# Shaping a minibinder against a GIY-YIG domain

The target is a GIY-YIG domain-containing protein from Bacteria candidate phyla: MYYVYVLLSQKKKSLYIGYTTDLKKRLINHNSGKSRATKPFIPYKLIFYEAFLSPKDAKAREVYLKSGWGLRSLKKINRSISFR

The starting design is an 86-residue minibinder: MEELISKLIEFFLSNPRNQYYGYLNDKYLILLVRISNPRIKKLAEKLKKKYPAIEISKKYVLVVLPRKKKKIFEDIFNEFVKEIEK

Co-folded model of the target and the binder:
Amino acid sequence: MYYVYVLLSQKKKSLYIGYTTDLKKRLINHNSGKSRATKPFIPYKLIFYEAFLSPKDAKAREVYLKSGWGLRSLKKINRSISFR
Amino acid sequence: MEELISKLIEFFLSNPRNQYYGYLNDKYLILLVRISNPRIKKLAEKLKKKYPAIEISKKYVLVVLPRKKKKIFEDIFNEFVKEIEK
Repeated sequence: MYYVYVLLSQKKKSLYIGYTTDLKKRLINHNSGKSRATKPFIPYKLIFYEAFLSPKDAKAREVYLKSGWGLRSLKKINRSISFR
Repeated sequence: MEELISKLIEFFLSNPRNQYYGYLNDKYLILLVRISNPRIKKLAEKLKKKYPAIEISKKYVLVVLPRKKKKIFEDIFNEFVKEIEK
């Protein structure tokens, strides 16, 4: 199973989008400070994930979500919950 | 809440290749599972007998649970992962 996931920094309220085959291990690595891209703004919460049978489909989805349009869609969904 | 769930369903259904979708916030745990074959529907019907929070539609299964019920959410999620990966 191939995952595309979104983390929300509890410190900066920023989003991180990633790809993995082991979602639990990846979240632990991010929050232990082992990822350069996420280290400055730990801790992170997993807020969103999608799973795919095909790695090509998961990678294509990651590219879309990292785009400006995909990212705006995620921020709208997260904000509609977070500000209640 | 109904508006959020509707947006998540639309977002999930717009990509026919995803198998399931999890959304987690401070208050709720939301799982969407695509009914991609008869085994998924049969599993959902079986699980609904134990977990009334499971809602079964034509194209998807929806689970909405409060954040404090994370263990139940994970148990349901793992059952669907096992079936999908068969």

The site centres on a target strand running from Lys45 to Phe52, which includes the aromatic residues Phe48 and Tyr49. Around it lie the target's Met1 and Tyr3, along with helical residues both charged (Lys24, Asp57, Arg61) and hydrophobic (Leu74, Ile77).

All structures and outcomes here are computed rather than measured, with each edit's effect inferred from how a model rates the predicted interface. Every variant is built on the best design so far and compared with it. The starting design has no reliable placement on the target, so none of its residues can be assigned contacts.

## The binder's first strand and its surroundings

What happens when Tyr21Lys and Leu24Phe put a positive charge and a new aromatic ring on the binder's first strand? Predicted binding is weaker, and both edits are dropped. The variant has no dependable pose either, so contacts cannot explain the loss.

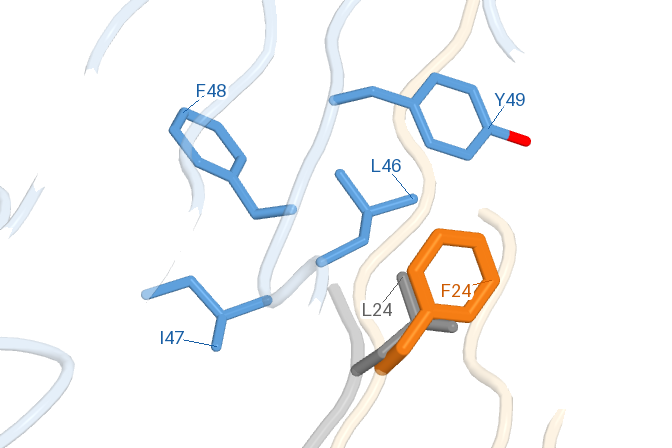
Leu24Phe is shown with the old side chain in gray, the new one in orange, and target Leu46, Ile47, Phe48 and Tyr49 in blue. Only one of the repeated predictions is pictured each time, with dashes for its possible hydrogen bonds; a bond that most other predictions lack is treated as absent in the text.

How about making two binder loop asparagines hydrophobic, with Asn15Leu and Asn25Val? The pair is predicted to diminish binding, and the placement stays uncertain. Asparagine often suits turns, so the cost may lie in the binder's own shape.

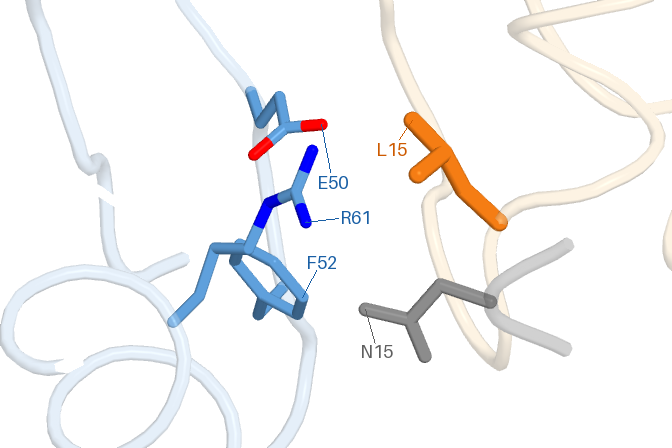
Asn15Leu appears with target Glu50, Phe52 and Arg61.

What do Phe11Glu in the first helix and Gly22Pro in the first strand do together? They are predicted to be harmful, again without a clear pose. Either could be responsible: glutamate puts a charge in place of a hydrophobic ring, and proline lacks the backbone NH that strands use to pair.

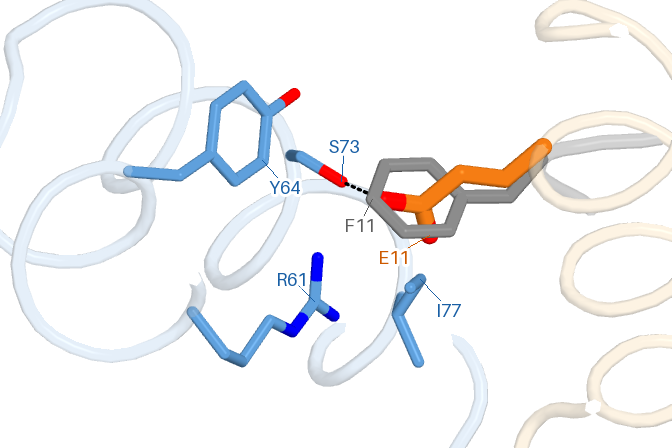
Phe11Glu is shown with target Arg61, Tyr64, Ser73 and Ile77, the old binder laid onto the new pose.

Does it matter if Leu24His makes the strand more polar while Phe73Ile removes a ring from the third helix? Predicted binding hardly moves, and the starting design stays. With neither design firmly placed, this says little about what these positions prefer.

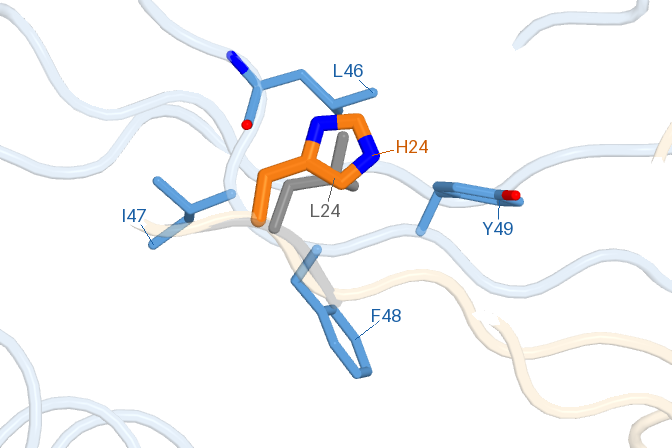
Leu24His is drawn with target Leu46, Ile47, Phe48 and Tyr49.

What if Gly22Ser adds a small side chain to the strand and Glu85Tyr trades a charge for a ring in the third helix? The combination is predicted to be harmless, but it brings no gain or settled pose and is set aside.

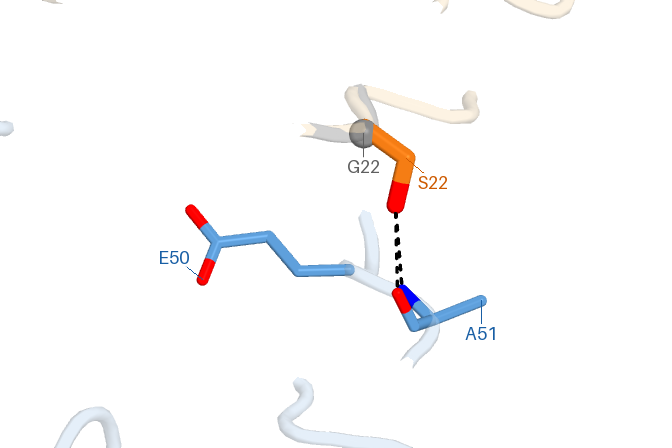
Gly22Ser appears with target Glu50 and Ala51, the old binder superimposed on the new pose.

How does the strand take the extra bulk of Gln19Trp and Gly22Met? Predicted binding is about the same. Both edits offer more nonpolar surface, yet the binder still finds no definite position.

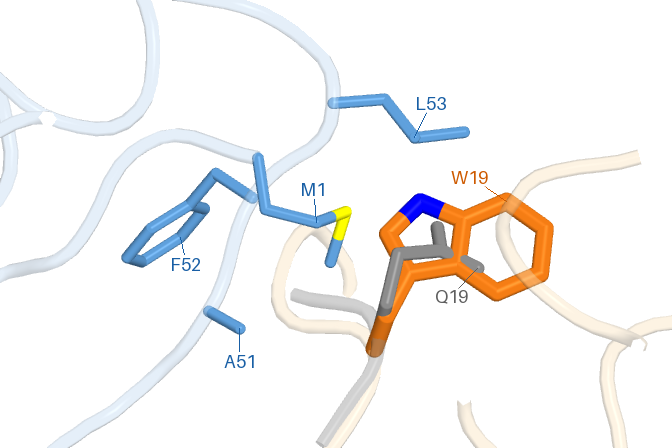
Gln19Trp is shown with target Met1, Ala51, Phe52 and Leu53.

## From the first helix along the strand

What does Phe11Tyr do by adding just a hydroxyl to the ring in the first helix? It leaves predicted binding essentially unchanged and the pose unresolved. The starting design keeps its phenylalanine.

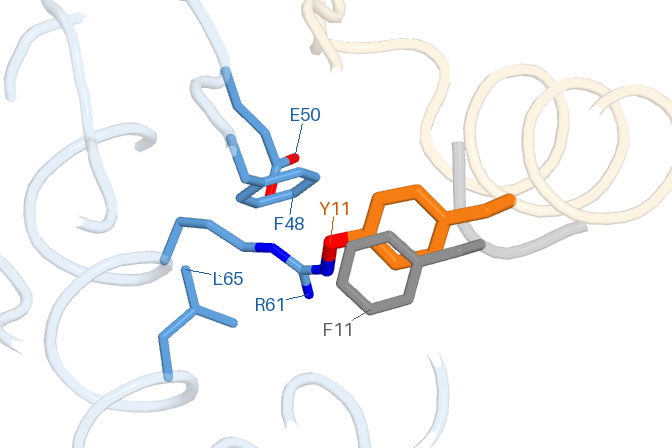
Phe11Tyr is drawn with target Phe48, Glu50, Arg61 and Leu65.

What comes of lengthening a loop amide with Asn18Gln and charging the strand with Tyr21Arg? Together they are predicted to diminish binding, with no trustworthy contacts to inspect. As with lysine earlier, a positive charge at binder position 21 may be unwelcome, though neither edit is tested alone.

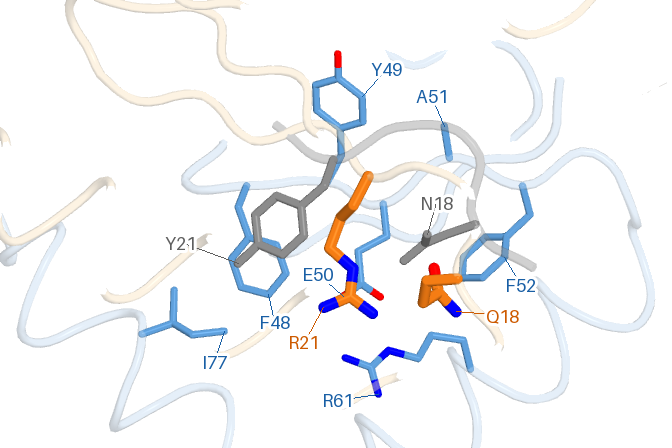
Tyr21Arg and Asn18Gln appear with target Phe48 through Phe52, Arg61 and Ile77.

Does Tyr23Ile, which swaps a ring for a branched aliphatic side chain, make a difference? No real change in binding is predicted. Isoleucine generally suits strands, but here it does not settle the binder on the target.

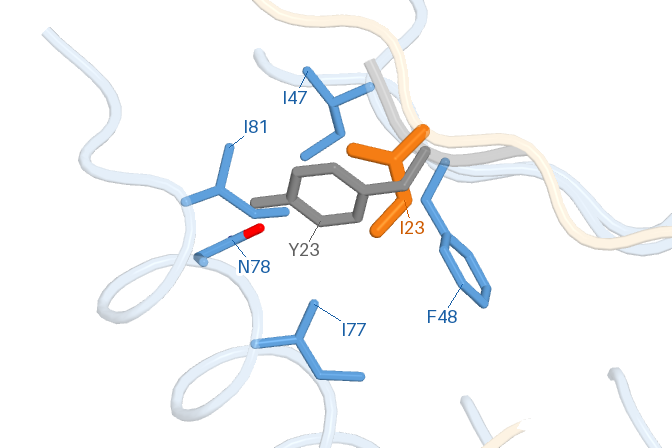
Tyr23Ile is shown with target Ile47, Phe48, Ile77, Asn78 and Ile81.

What if two neighbouring strand tyrosines become smaller and more polar, through Tyr20Glu and Tyr21Asn? Predicted binding is weaker, and no convincing pose emerges. Both replacements favor strands less than tyrosine does, which could contribute.

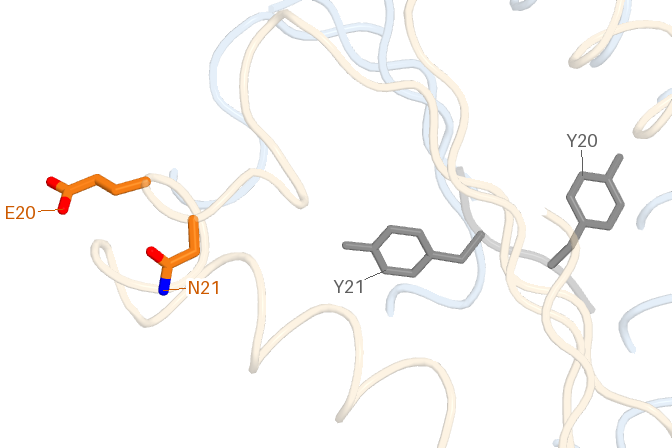
Tyr20Glu and Tyr21Asn are shown with the old binder laid onto the new pose and no target residue near enough to draw.

How does Leu24Phe fare alongside Asp26Glu, which lengthens an acidic side chain in the following loop? This pairing is predicted to be harmless, though the placement remains unclear. That hints that Tyr21Lys was the costly edit when it accompanied Leu24Phe.

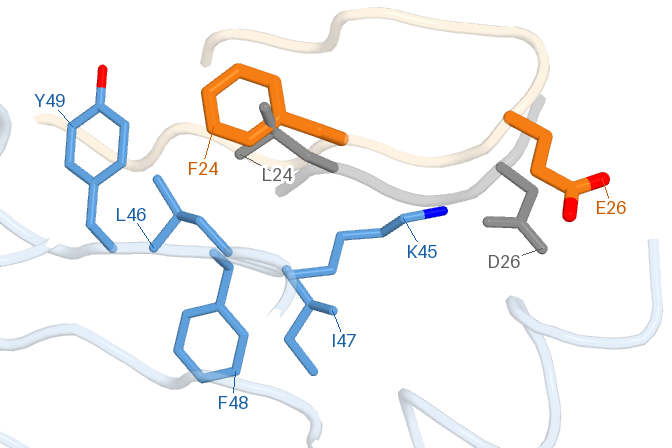
Leu24Phe and Asp26Glu appear with target Lys45 through Tyr49.

What about moving a tyrosine one step along the strand, with Tyr23Val and Leu24Tyr? Predicted binding stays level, with no reliable contacts to interpret. The starting design remains the best design so far.

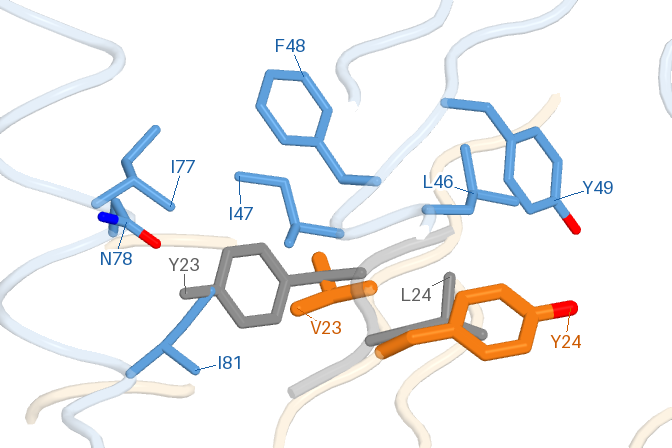
Leu24Tyr and Tyr23Val are drawn with target Leu46 through Tyr49, Ile77 and Asn78.

What does Tyr20Leu do by replacing a strand ring with a smaller aliphatic side chain? It is predicted to boost binding greatly, and this variant becomes the best design so far. The binder now has a well-defined pose, in which the backbone of its Leu20 hydrogen-bonds to the backbone of target Ala51.

Tyrosine has the same backbone groups, so the side chain's role is probably indirect. Leucine may fit where the rigid ring does not, letting the binder and target strands come close enough to pair.

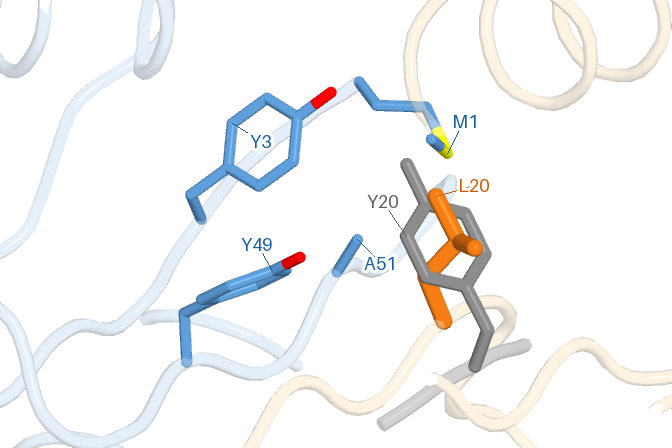
Tyr20Leu is shown with target Met1, Tyr3, Tyr49 and Ala51.

## The loop beside target Phe52

With Leu20 carried forward, what does Asn15His do at a loop position that only grazes target Glu50, Phe52 and Arg61? Predicted binding is much the same, and the edit is not kept. His15 rests against Phe52 and Arg61, as a flat ring readily can, but closer contact here apparently adds little.

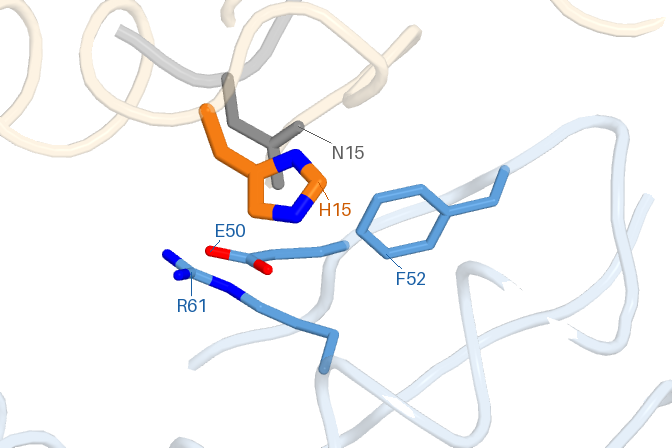
Asn15His appears with target Glu50, Phe52 and Arg61.

Binder Asn18 lies against target Phe52, while Lys70 in the binder's third helix has no lasting target contact. What follows from Asn18Gly with Lys70Phe? The pair is predicted to be harmless but no improvement, and is left behind.

Gly18 only brushes target Ala51 and Phe52, and Phe70 finds no steady partner. Elsewhere, binder Asn15 settles against target Phe52 and Arg61, while binder Tyr23 loses its hydrogen bond to target Asn78. The gains and losses may roughly cancel.

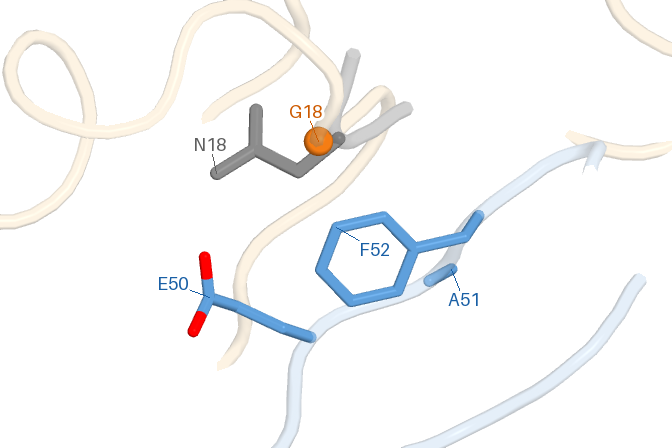
Asn18Gly is drawn with target Glu50, Ala51 and Phe52.

## Around target Tyr3 and Tyr49

Binder Gly22 pairs backbone to backbone with target Tyr49, and Phe77 in the third helix sits against target Tyr3 and Tyr49. What happens when each gains a hydroxyl-bearing side chain, through Gly22Ser and Phe77Tyr? Predicted binding is far weaker, the defined pose is lost, and both edits are discarded.

Serine may crowd the paired strands, or tyrosine may be too long for its place beside the target's rings. This variant cannot separate the two. Gly22Ser appeared earlier in a neutral variant, but there was then no settled interface to disrupt.

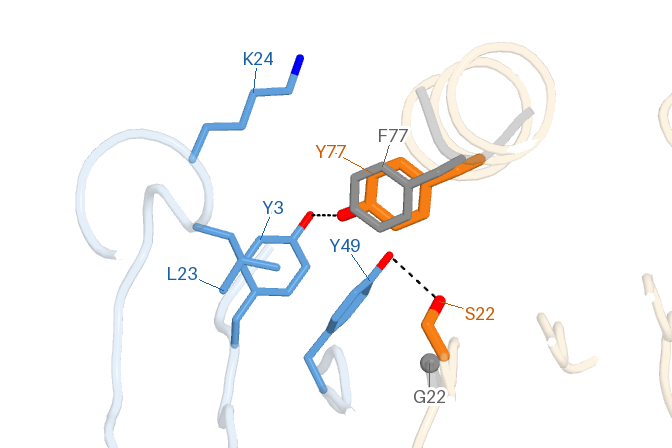
Gly22Ser and Phe77Tyr appear with target Tyr3, Leu23, Lys24 and Tyr49.

What if Phe77His changes that same ring beside the target tyrosines, while Asn18Val replaces the loop residue on target Phe52? This pair is predicted to be helpful, and both edits join Leu20 in the best design so far.

His77 still lies against target Tyr3 and Tyr49 and now hydrogen-bonds to them too. Val18 touches target Glu50 as well as Phe52, although binder Phe11 loses its contact with target Arg61. A compact polar ring plausibly suits the tyrosine hydroxyls, and valine offers Phe52 a nonpolar neighbour, so either edit or both could account for the gain.

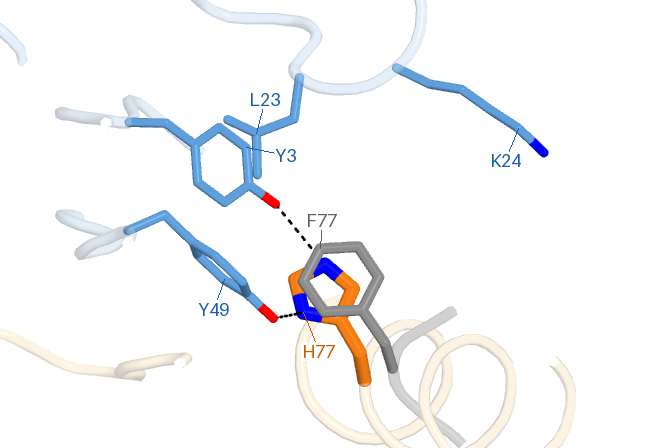
Phe77His is shown with target Tyr3, Leu23, Lys24 and Tyr49.

## The paired strands and their flanks

Binder Leu20 now touches target Tyr49 while bonding to the Ala51 backbone, and binder Tyr21 lies on target Phe48 and Glu50. How do the more flexible side chains of Leu20Met and Tyr21Gln fare? Predicted binding is stronger, and both edits are carried forward.

Met20 keeps the backbone bond to Ala51 and leans on target Met1 instead of Tyr49. Gln21 stays on Phe48 but gives up Glu50. Flexibility may let the strands fit together more comfortably, though the contacts alone do not explain the gain or show which edit supplies it.

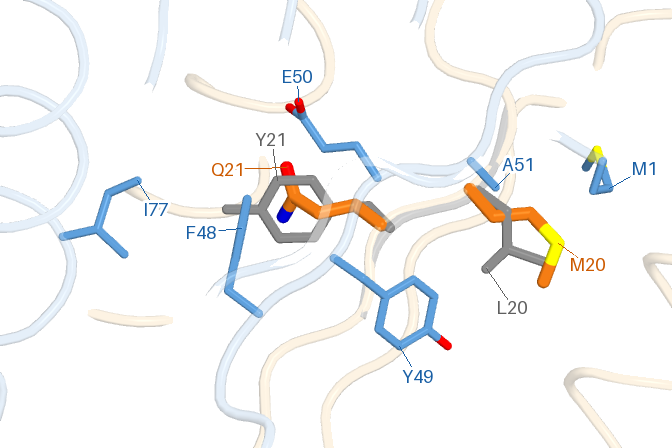
Leu20Met and Tyr21Gln are drawn with target Met1, Phe48 through Ala51, and Ile77.

Arg17 in the binder loop touches target Phe52 and forms a salt bridge with Asp57, while Ile84 in the third helix meets target Met1 and Leu53. What is the effect of Arg17Thr with Ile84Leu? Predicted binding holds steady, and neither edit is adopted.

Thr17 still touches Phe52 and Asp57 but cannot make the salt bridge, and Leu84 retains only Met1. The salt bridge and this Leu53 contact therefore seem dispensable, at least in this combination.

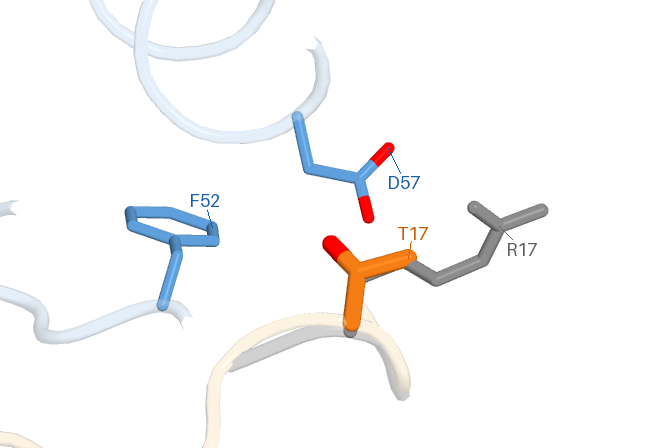
Arg17Thr appears with target Phe52 and Asp57.

## The interface as a whole

The best design overall carries Asn18Val, Tyr20Met, Tyr21Gln and Phe77His: MEELISKLIEFFLSNPRVQMQGYLNDKYLILLVRISNPRIKKLAEKLKKKYPAIEISKKYVLVVLPRKKKKIFEDIHNEFVKEIEK

Its predicted binding is far stronger than that of the starting design, and its interface is modelled with confidence.

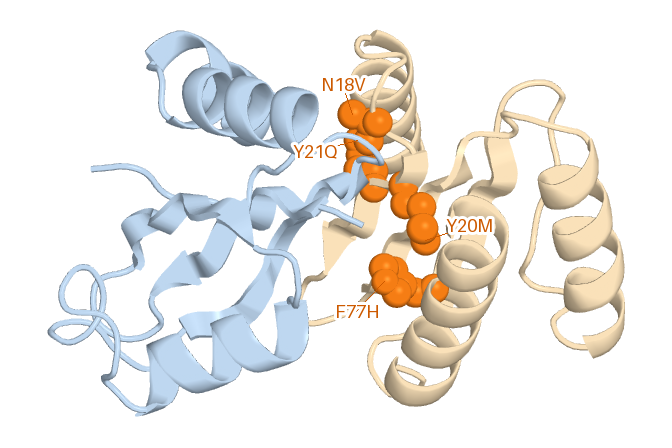
The final complex shows the target in pale blue and the binder in pale orange, with side chains that differ from the start as orange spheres.

The predictions favor a binder that pairs a strand with the target's own, with the backbones of binder Gln19 and Met20 bonded to target Ala51, Gly22 to Tyr49, and Leu24 to Ile47. Position 20 gives the clearest lesson: leucine does far better than tyrosine, and methionine, also hydrophobic and ring-free, does better still when paired with glutamine at 21. Histidine at 77, bonded to target Tyr3 and Tyr49, is favored together with a small hydrophobic valine at 18 against target Phe52.

Unchanged residues complete the modelled interface, although their individual value is not established. Binder Leu4, Leu8 and Phe11 form a hydrophobic face over target Ile77, with Phe11 again reaching Arg61. Binder Tyr23 hydrogen-bonds to target Asn78, and the binder's acidic Asp26 and Glu74 pair with target Lys45 and Lys24, respectively.

Above all, the predictions argue against combining serine at binder position 22 with tyrosine at 77. They also disfavor the variants carrying lysine or arginine at 21, Glu20 with Asn21, Glu11 with Pro22, and Leu15 with Val25, though each of these warnings rests on edits made in pairs.